Substitutions in a minibinder against an Actinomycetes immunity protein

The starting design is a helical, 66-residue minibinder modelled against immunity protein 53 of a polymorphic toxin system from Actinomycetes.

Target sequence: MMDRVIDLDRAAAEIVARAAVWTEVGLGVSPVTWRDGRTAWPYRLENDRALITDPDSLGLRVHGPDGEAELVLVLYRGGWADLDLLIADEIVVEVATVETPDAFGAFLDAVMTRFLGAPSESGTITP

Starting binder: QSEEEQMRRDFMFAKAKFEKVLADPEKREELGIKEGMSMEEILERFAEHYNIVAEQFELLLKAYNQ

Modelled complex:
Amino acid sequence: MMDRVIDLDRAAAEIVARAAVWTEVGLGVSPVTWRDGRTAWPYRLENDRALITDPDSLGLRVHGPDGEAELVLVLYRGGWADLDLLIADEIVVEVATVETPDAFGAFLDAVMTRFLGAPSESGTITP
Amino acid sequence: QSEEEQMRRDFMFAKAKFEKVLADPEKREELGIKEGMSMEEILERFAEHYNIVAEQFELLLKAYNQ
Repeated sequence: MMDRVIDLDRAAAEIVARAAVWTEVGLGVSPVTWRDGRTAWPYRLENDRALITDPDSLGLRVHGPDGEAELVLVLYRGGWADLDLLIADEIVVEVATVETPDAFGAFLDAVMTRFLGAPSESGTITP
Repeated sequence: QSEEEQMRRDFMFAKAKFEKVLADPEKREELGIKEGMSMEEILERFAEHYNIVAEQFELLLKAYNQ
């Protein structure tokens, strides 16, 4: 049973606030997925928040403009996030502490900077 | 891109995470993985922790079933 550290609905709002900009720069942003903490494995992840009684994680998937790069992130209500990156044929899996919606917003910005900036010197992005 | 391509990438991520869990004593303890557990028991604990859906679990089981 996971402690309730971060409000996942508030965290999802941080994704919603940024999704249009990500789409505008050519990224493929998939609908947020939700896990219901009242269910047991095996379970189905849901896109429709209304079908979730007690969320214990949310998921975000982003594809690069040509589909070669991919970012998968899962934020758990306990205050951590699992991050999977595929960039330039390299797979990186990481864990981060993310305990507030504001921290999640900052985390999303940092991750997206890595995702967008990693492959090009001529397109260097200054934070 | 295609559904098949995305499933392959999802499997690559799941596999990489599973290998990292197996190599990390702190992660093994967090998931309750102990010496002598069957690969299926280990994968079930992994799948619950990492939101691995049933289709990916079955692929992992085929890949690691000894």

The binder's first helix lies across the target's strands, with Phe13 against a patch that includes target Val72, Leu86 and Ile91. On either side, binder Asp10 and Lys17 form salt bridges with target Arg61 and Asp84, respectively. The binder's third and fourth helices and their connecting loop sit around target Arg35 and Trp41. All structures and outcomes here are model predictions, with no experiment behind them.

1. With aspartate in place of Glu48, predicted binding is about the same as for the starting design. This third-helix position still touches target Trp41 and hydrogen-bonds through its backbone to target Arg35, and the shorter acid adds a salt bridge to that arginine. Nearby contacts shift as well, with no net benefit, so Glu48 stays.

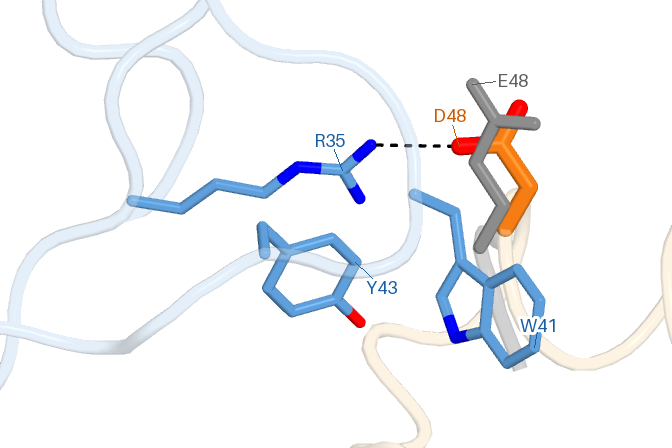
Aspartate in place of Glu48, with the old side chain gray, the new one orange, and target Arg35, Trp41 and Tyr43 blue. Here and below, any dashes link polar atoms that lie close in one sampled model; the text follows the consensus of the predictions, so the two can differ.

2. Lysine in place of Glu44, together with valine in place of Ile52, makes predicted binding stronger. In the third helix, Glu44 only grazes target Trp41, whereas lysine rests against it, an arrangement that can suit a long, positively charged side chain and an aromatic ring. Loop position 52 keeps its backbone hydrogen bond to the same tryptophan. The lysine is a plausible source of the gain, but neither substitution is tested alone. Both carry forward into the running best.

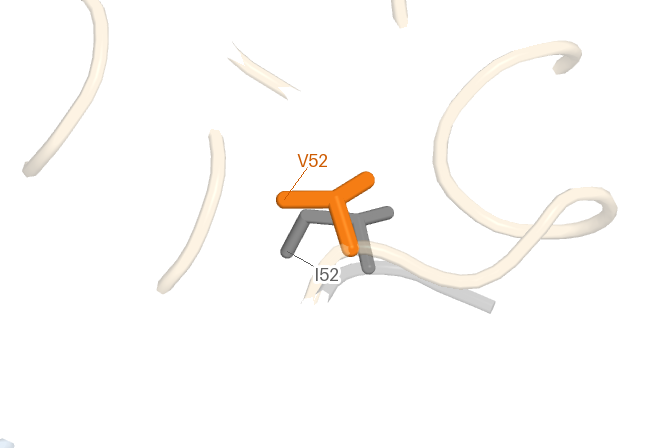
Valine in place of Ile52, with no target residue near enough to be drawn.

3. The variant with arginine in place of Asn51 and threonine in place of Val53 is predicted to bind about as tightly as the running best. Both positions are in the binder's loop. Arginine gives up the asparagine's contacts with target Arg35, keeps a hydrogen bond to Ser57, and reaches the target's Thr33, Leu45, Leu58 and Val74. Position 53 remains marginal to the interface. The broader footprint brings no evident advantage, and neither substitution is kept.

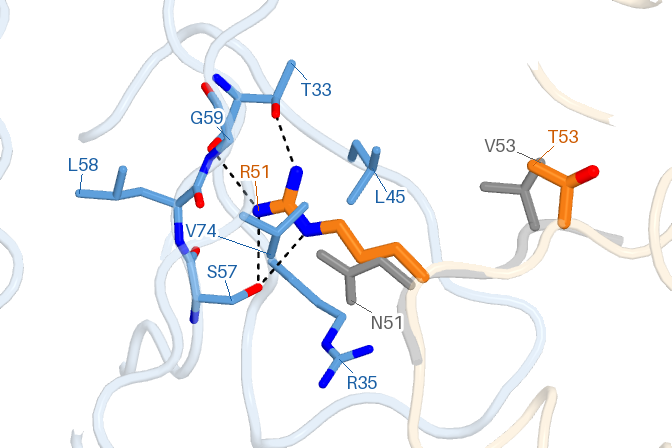
Arginine in place of Asn51 and threonine in place of Val53, with target residues including Thr33, Arg35, Leu45 and Ser57.

4. Glycine in place of Arg9 makes predicted binding much weaker. From the first helix, the arginine forms a salt bridge with target Glu70, hydrogen-bonds to the backbone of target Gly67 and leans on target Leu86. Glycine has no lasting contact with the target and also tends to destabilize helices, so both effects could contribute. Arg9 stays.

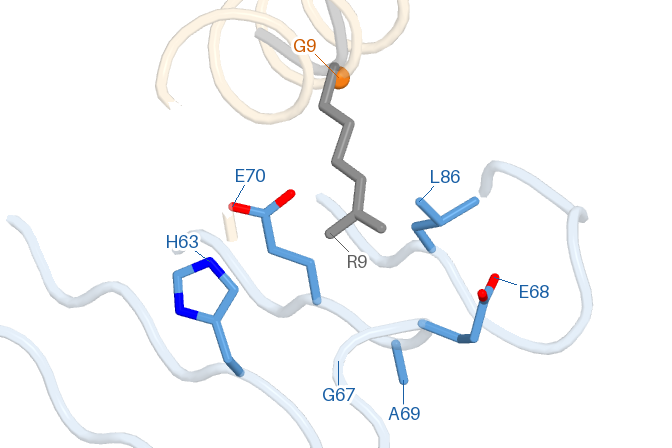
Glycine in place of Arg9, with target residues including Gly67, Glu70 and Leu86.

5. With tyrosine in place of Arg9 and phenylalanine in place of Met12, the binder is predicted to bind far more weakly. Tyrosine preserves the contact with target Leu86 but loses the polar links to Gly67 and Glu70. One turn along, phenylalanine meets target Ile91 just as methionine does. Taken with the glycine result, this suggests that position 9 needs arginine's charge and hydrogen bonding, although the phenylalanine may carry a cost of its own. The pair is discarded.

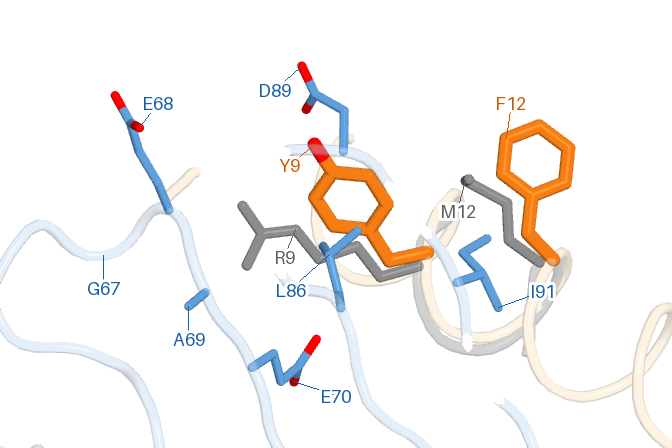
Tyrosine in place of Arg9 and phenylalanine in place of Met12, with target residues including Gly67, Glu70, Leu86 and Ile91.

6. Predicted binding is much weaker with glutamate in place of Asp10 and leucine in place of Ala54. Glutamate retains the salt bridge to target Arg61 and no longer sits close to the like charge of target Glu70. In the fourth helix, leucine settles against target Trp41 and Pro42, which alanine only brushes. These contacts look favorable and do not explain the loss, nor can it be assigned to either substitution. Both are dropped.

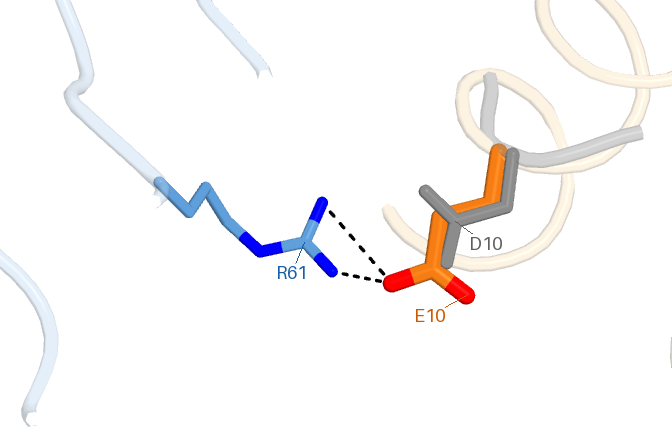
Glutamate in place of Asp10, with target Arg61.

7. With arginine in place of Lys17, the binder is predicted to bind more tightly. The first-helix lysine forms a salt bridge with target Asp84. Arginine keeps it, adds one to target Asp82, lies against Val93, and hydrogen-bonds to the target backbone at Leu83 and Glu94. Its broad guanidinium group can donate hydrogen bonds in several directions, which probably suits this cluster of acids and backbone oxygens better than lysine's compact amine. Arg17 joins the running best.

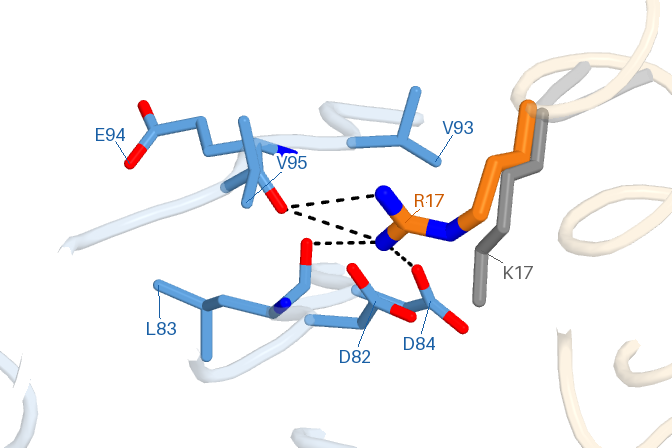
Arginine in place of Lys17, with target residues including Asp82, Leu83, Asp84, Val93 and Glu94.

8. Threonine in place of Asn65 leaves predicted binding essentially unchanged. This position is near the binder's C-terminus, and neither side chain makes a persistent contact with the target, which fits the neutral result. The running best keeps Asn65.

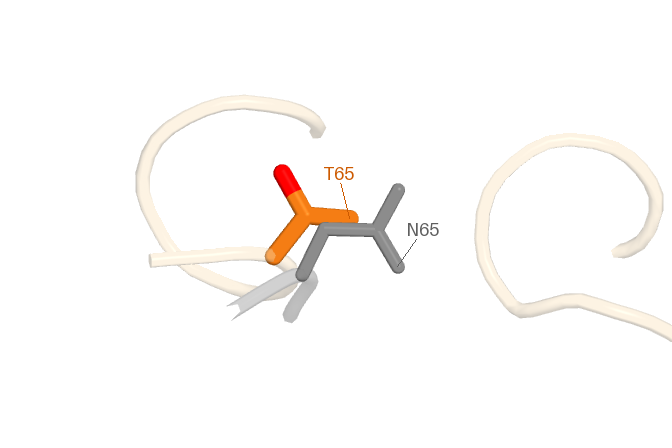
Threonine in place of Asn65, with no target residue within drawing range.

9. Combining lysine in place of Glu48 with alanine in place of Phe57 gives weaker predicted binding. Position 48 keeps its contacts with target Trp41 and Tyr43 and adds a backbone hydrogen bond to target Arg35, while binder Asn51 loses its hydrogen bond to target Ser57. Alanine in the fourth helix still touches the tryptophan but offers far less surface than a phenyl ring. That loss could be responsible, as could a positive charge near the target's arginine. Neither substitution is kept.

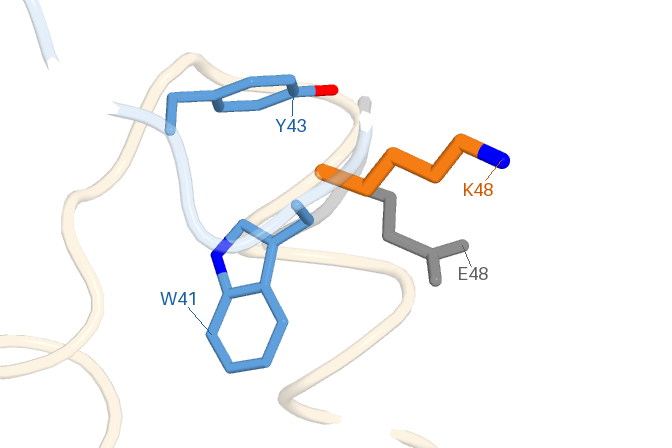
Lysine in place of Glu48, with target Trp41 and Tyr43.

10. The variant with glutamine in place of Asp10 and tyrosine in place of Val52 is predicted to bind more weakly. Neutral glutamine loses the salt bridge to target Arg61, and neighboring binder Gln6 lets go of the target's Arg61, His63 and Glu70. Tyrosine simply maintains the backbone hydrogen bond to target Trp41. The lost contacts point toward position 10, though this pair cannot establish that. The running best is unchanged.

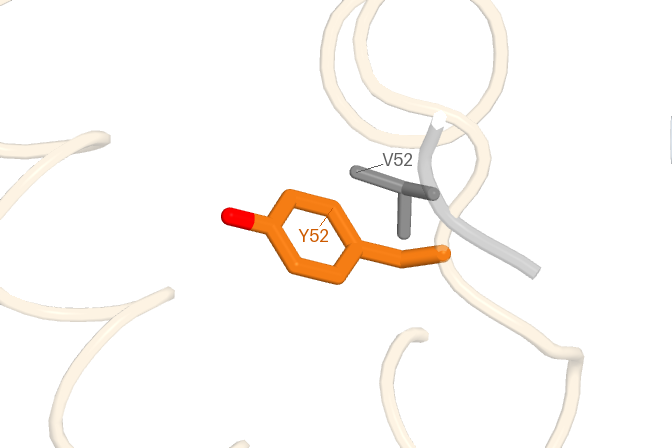
Tyrosine in place of Val52, with no target residue close enough to appear.

11. Valine in place of Asp10, on its own, makes predicted binding weaker. Valine hardly reaches target Arg61, and binder Gln6 loses the same contacts as in the previous variant. The aspartate therefore seems worth having despite its proximity to target Glu70, perhaps because its salt bridge also holds this end of the helix in position. Asp10 stays.

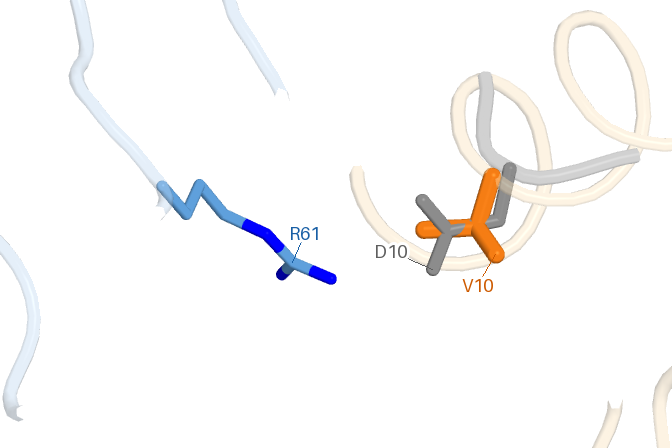
Valine in place of Asp10, with target Arg61.

12. With tryptophan in place of Phe13 and histidine in place of Asn51, predicted binding is far weaker. Tryptophan occupies the same target patch and adds a hydrogen bond to Glu70, but binder Gln6 loses its hydrogen bonds to target His63 and Glu70, and binder Arg9 leaves target Leu86. Histidine keeps a bond to target Ser57 and extends to the target's Thr33, Leu45, Leu58 and Val74. The larger indole may be nudging the first helix out of place, although the histidine cannot be cleared. Both are set aside.

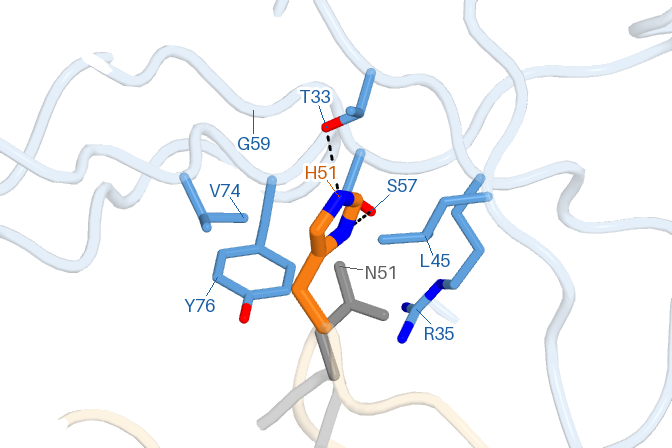
Histidine in place of Asn51, with target residues including Thr33, Arg35, Ser57 and Tyr76.

13. The binder is predicted to bind more weakly with isoleucine in place of Ala47. Either residue touches target Trp41 from the third helix, but with isoleucine present, binder Lys44 and Glu48 both lose contact with that ring. The branched side chain probably crowds a spot where a methyl group lets its neighbors approach. Ala47 is retained.

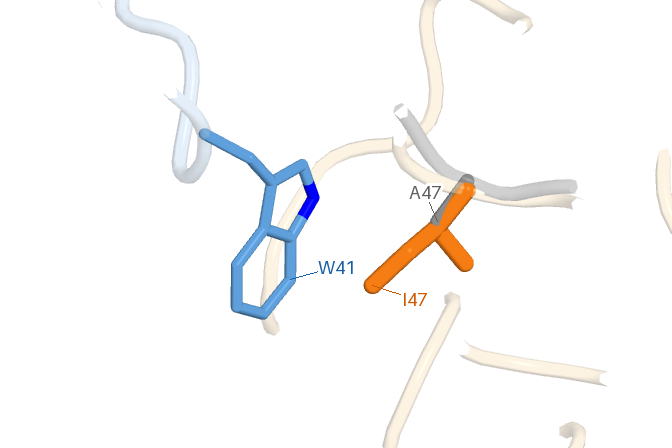
Isoleucine in place of Ala47, with target Trp41.

14. Serine in place of Asn51 gives weaker predicted binding. In the running best, the asparagine hydrogen-bonds to target Ser57 and rests against target Arg35 and Tyr76. Serine hydrogen-bonds to Arg35 instead and touches target Tyr43, losing Ser57 and Tyr76, while binder Lys44 slips off target Trp41. Serine may be too short for this site, given that the earlier variant with a long arginine here held level. Asn51 stays.

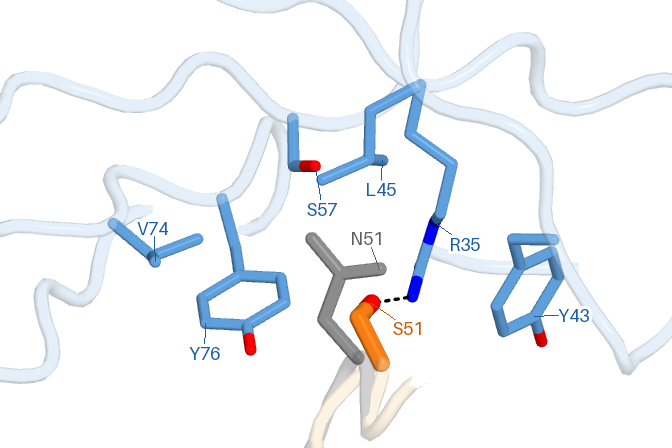
Serine in place of Asn51, with target residues including Arg35, Tyr43, Ser57 and Tyr76.

15. With leucine in place of Met12, predicted binding is much the same. Both are hydrophobic, similar in size and comfortable in a helix, and both lie against target Ile91. Either seems adequate for that contact, and the running best keeps methionine.

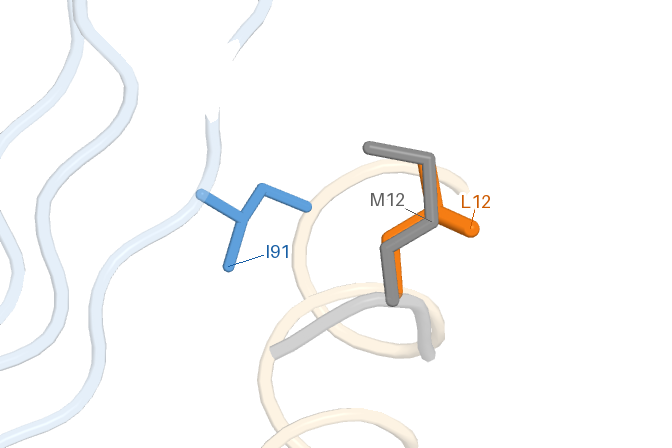
Leucine in place of Met12, with target Ile91.

16. Tryptophan in place of Phe13, this time with methionine in place of Lys20, is predicted to bind much more weakly. The indole again hydrogen-bonds to target Glu70, and binder Gln6 again loses its bond to target His63. Methionine trades lysine's hydrogen bond to the backbone of target Val93 for a nonpolar contact, and binder Ala16 parts from that valine. Two large losses with different partners make tryptophan the likely common cause, though it is never tested alone. Neither substitution carries forward.

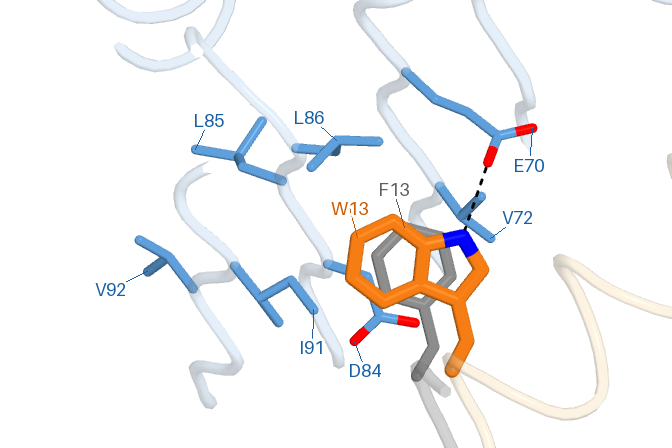
Tryptophan in place of Phe13, with target residues including Glu70, Val72, Leu86 and Ile91.

17. With proline in place of Gln1, predicted binding is stronger. The glutamine at the binder's N-terminus has no stable contact with the target, whereas proline rests against target His63. Its rigid ring may give the histidine a small, well-defined nonpolar surface just ahead of the first helix. Pro1 is carried forward.

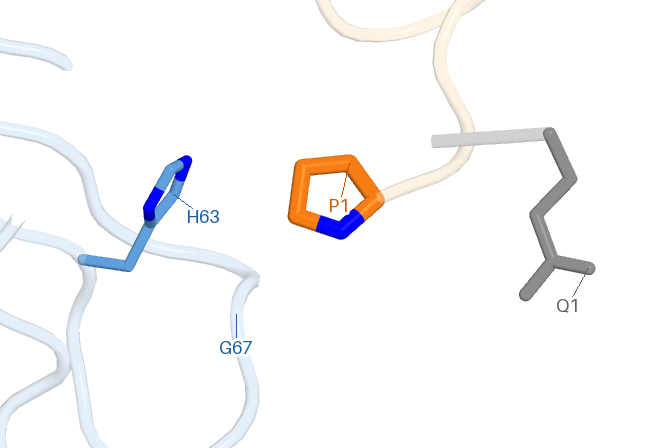
Proline in place of Gln1, with target His63 and Gly67 and the old binder overlaid on the new pose.

The best design overall combines Pro1, Arg17, Lys44 and Val52. It is predicted to bind much more tightly than the starting design, and its interface is modelled with confidence.

Final binder: PSEEEQMRRDFMFAKARFEKVLADPEKREELGIKEGMSMEEILKRFAEHYNVVAEQFELLLKAYNQ

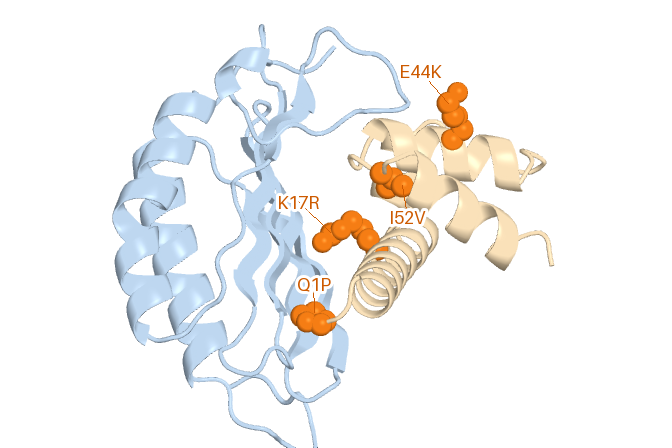
The whole final complex, with the target pale blue, the binder pale orange and the side chains that differ from the start as orange spheres.

For this target, the predictions favor a first helix with a hydrophobic center flanked by matched charges. The binder's Phe13 covers the target patch around Val72, Leu86 and Ile91, supported by methionine or leucine at position 12. On one side, binder Arg9 pairs with target Glu70 and Asp10 with target Arg61, while Gln6 and Pro1 engage target His63. On the other, arginine at position 17 suits target Asp82 and Asp84 better than lysine does.

Around target Trp41, the predictions favor a small residue at binder position 47 and the combination of Lys44 and Val52, with Phe57 also against the ring. Position 48 accepts either acid, and position 51 appears to need a polar side chain long enough to reach target Ser57.

They argue against removing the charge at binder position 9 or 10, enlarging Ala47 to isoleucine, shortening Asn51 to serine and, less directly, putting tryptophan at position 13. Added contacts alone are a poor guide here, since several bulkier variants touch more of the target without any gain in predicted binding.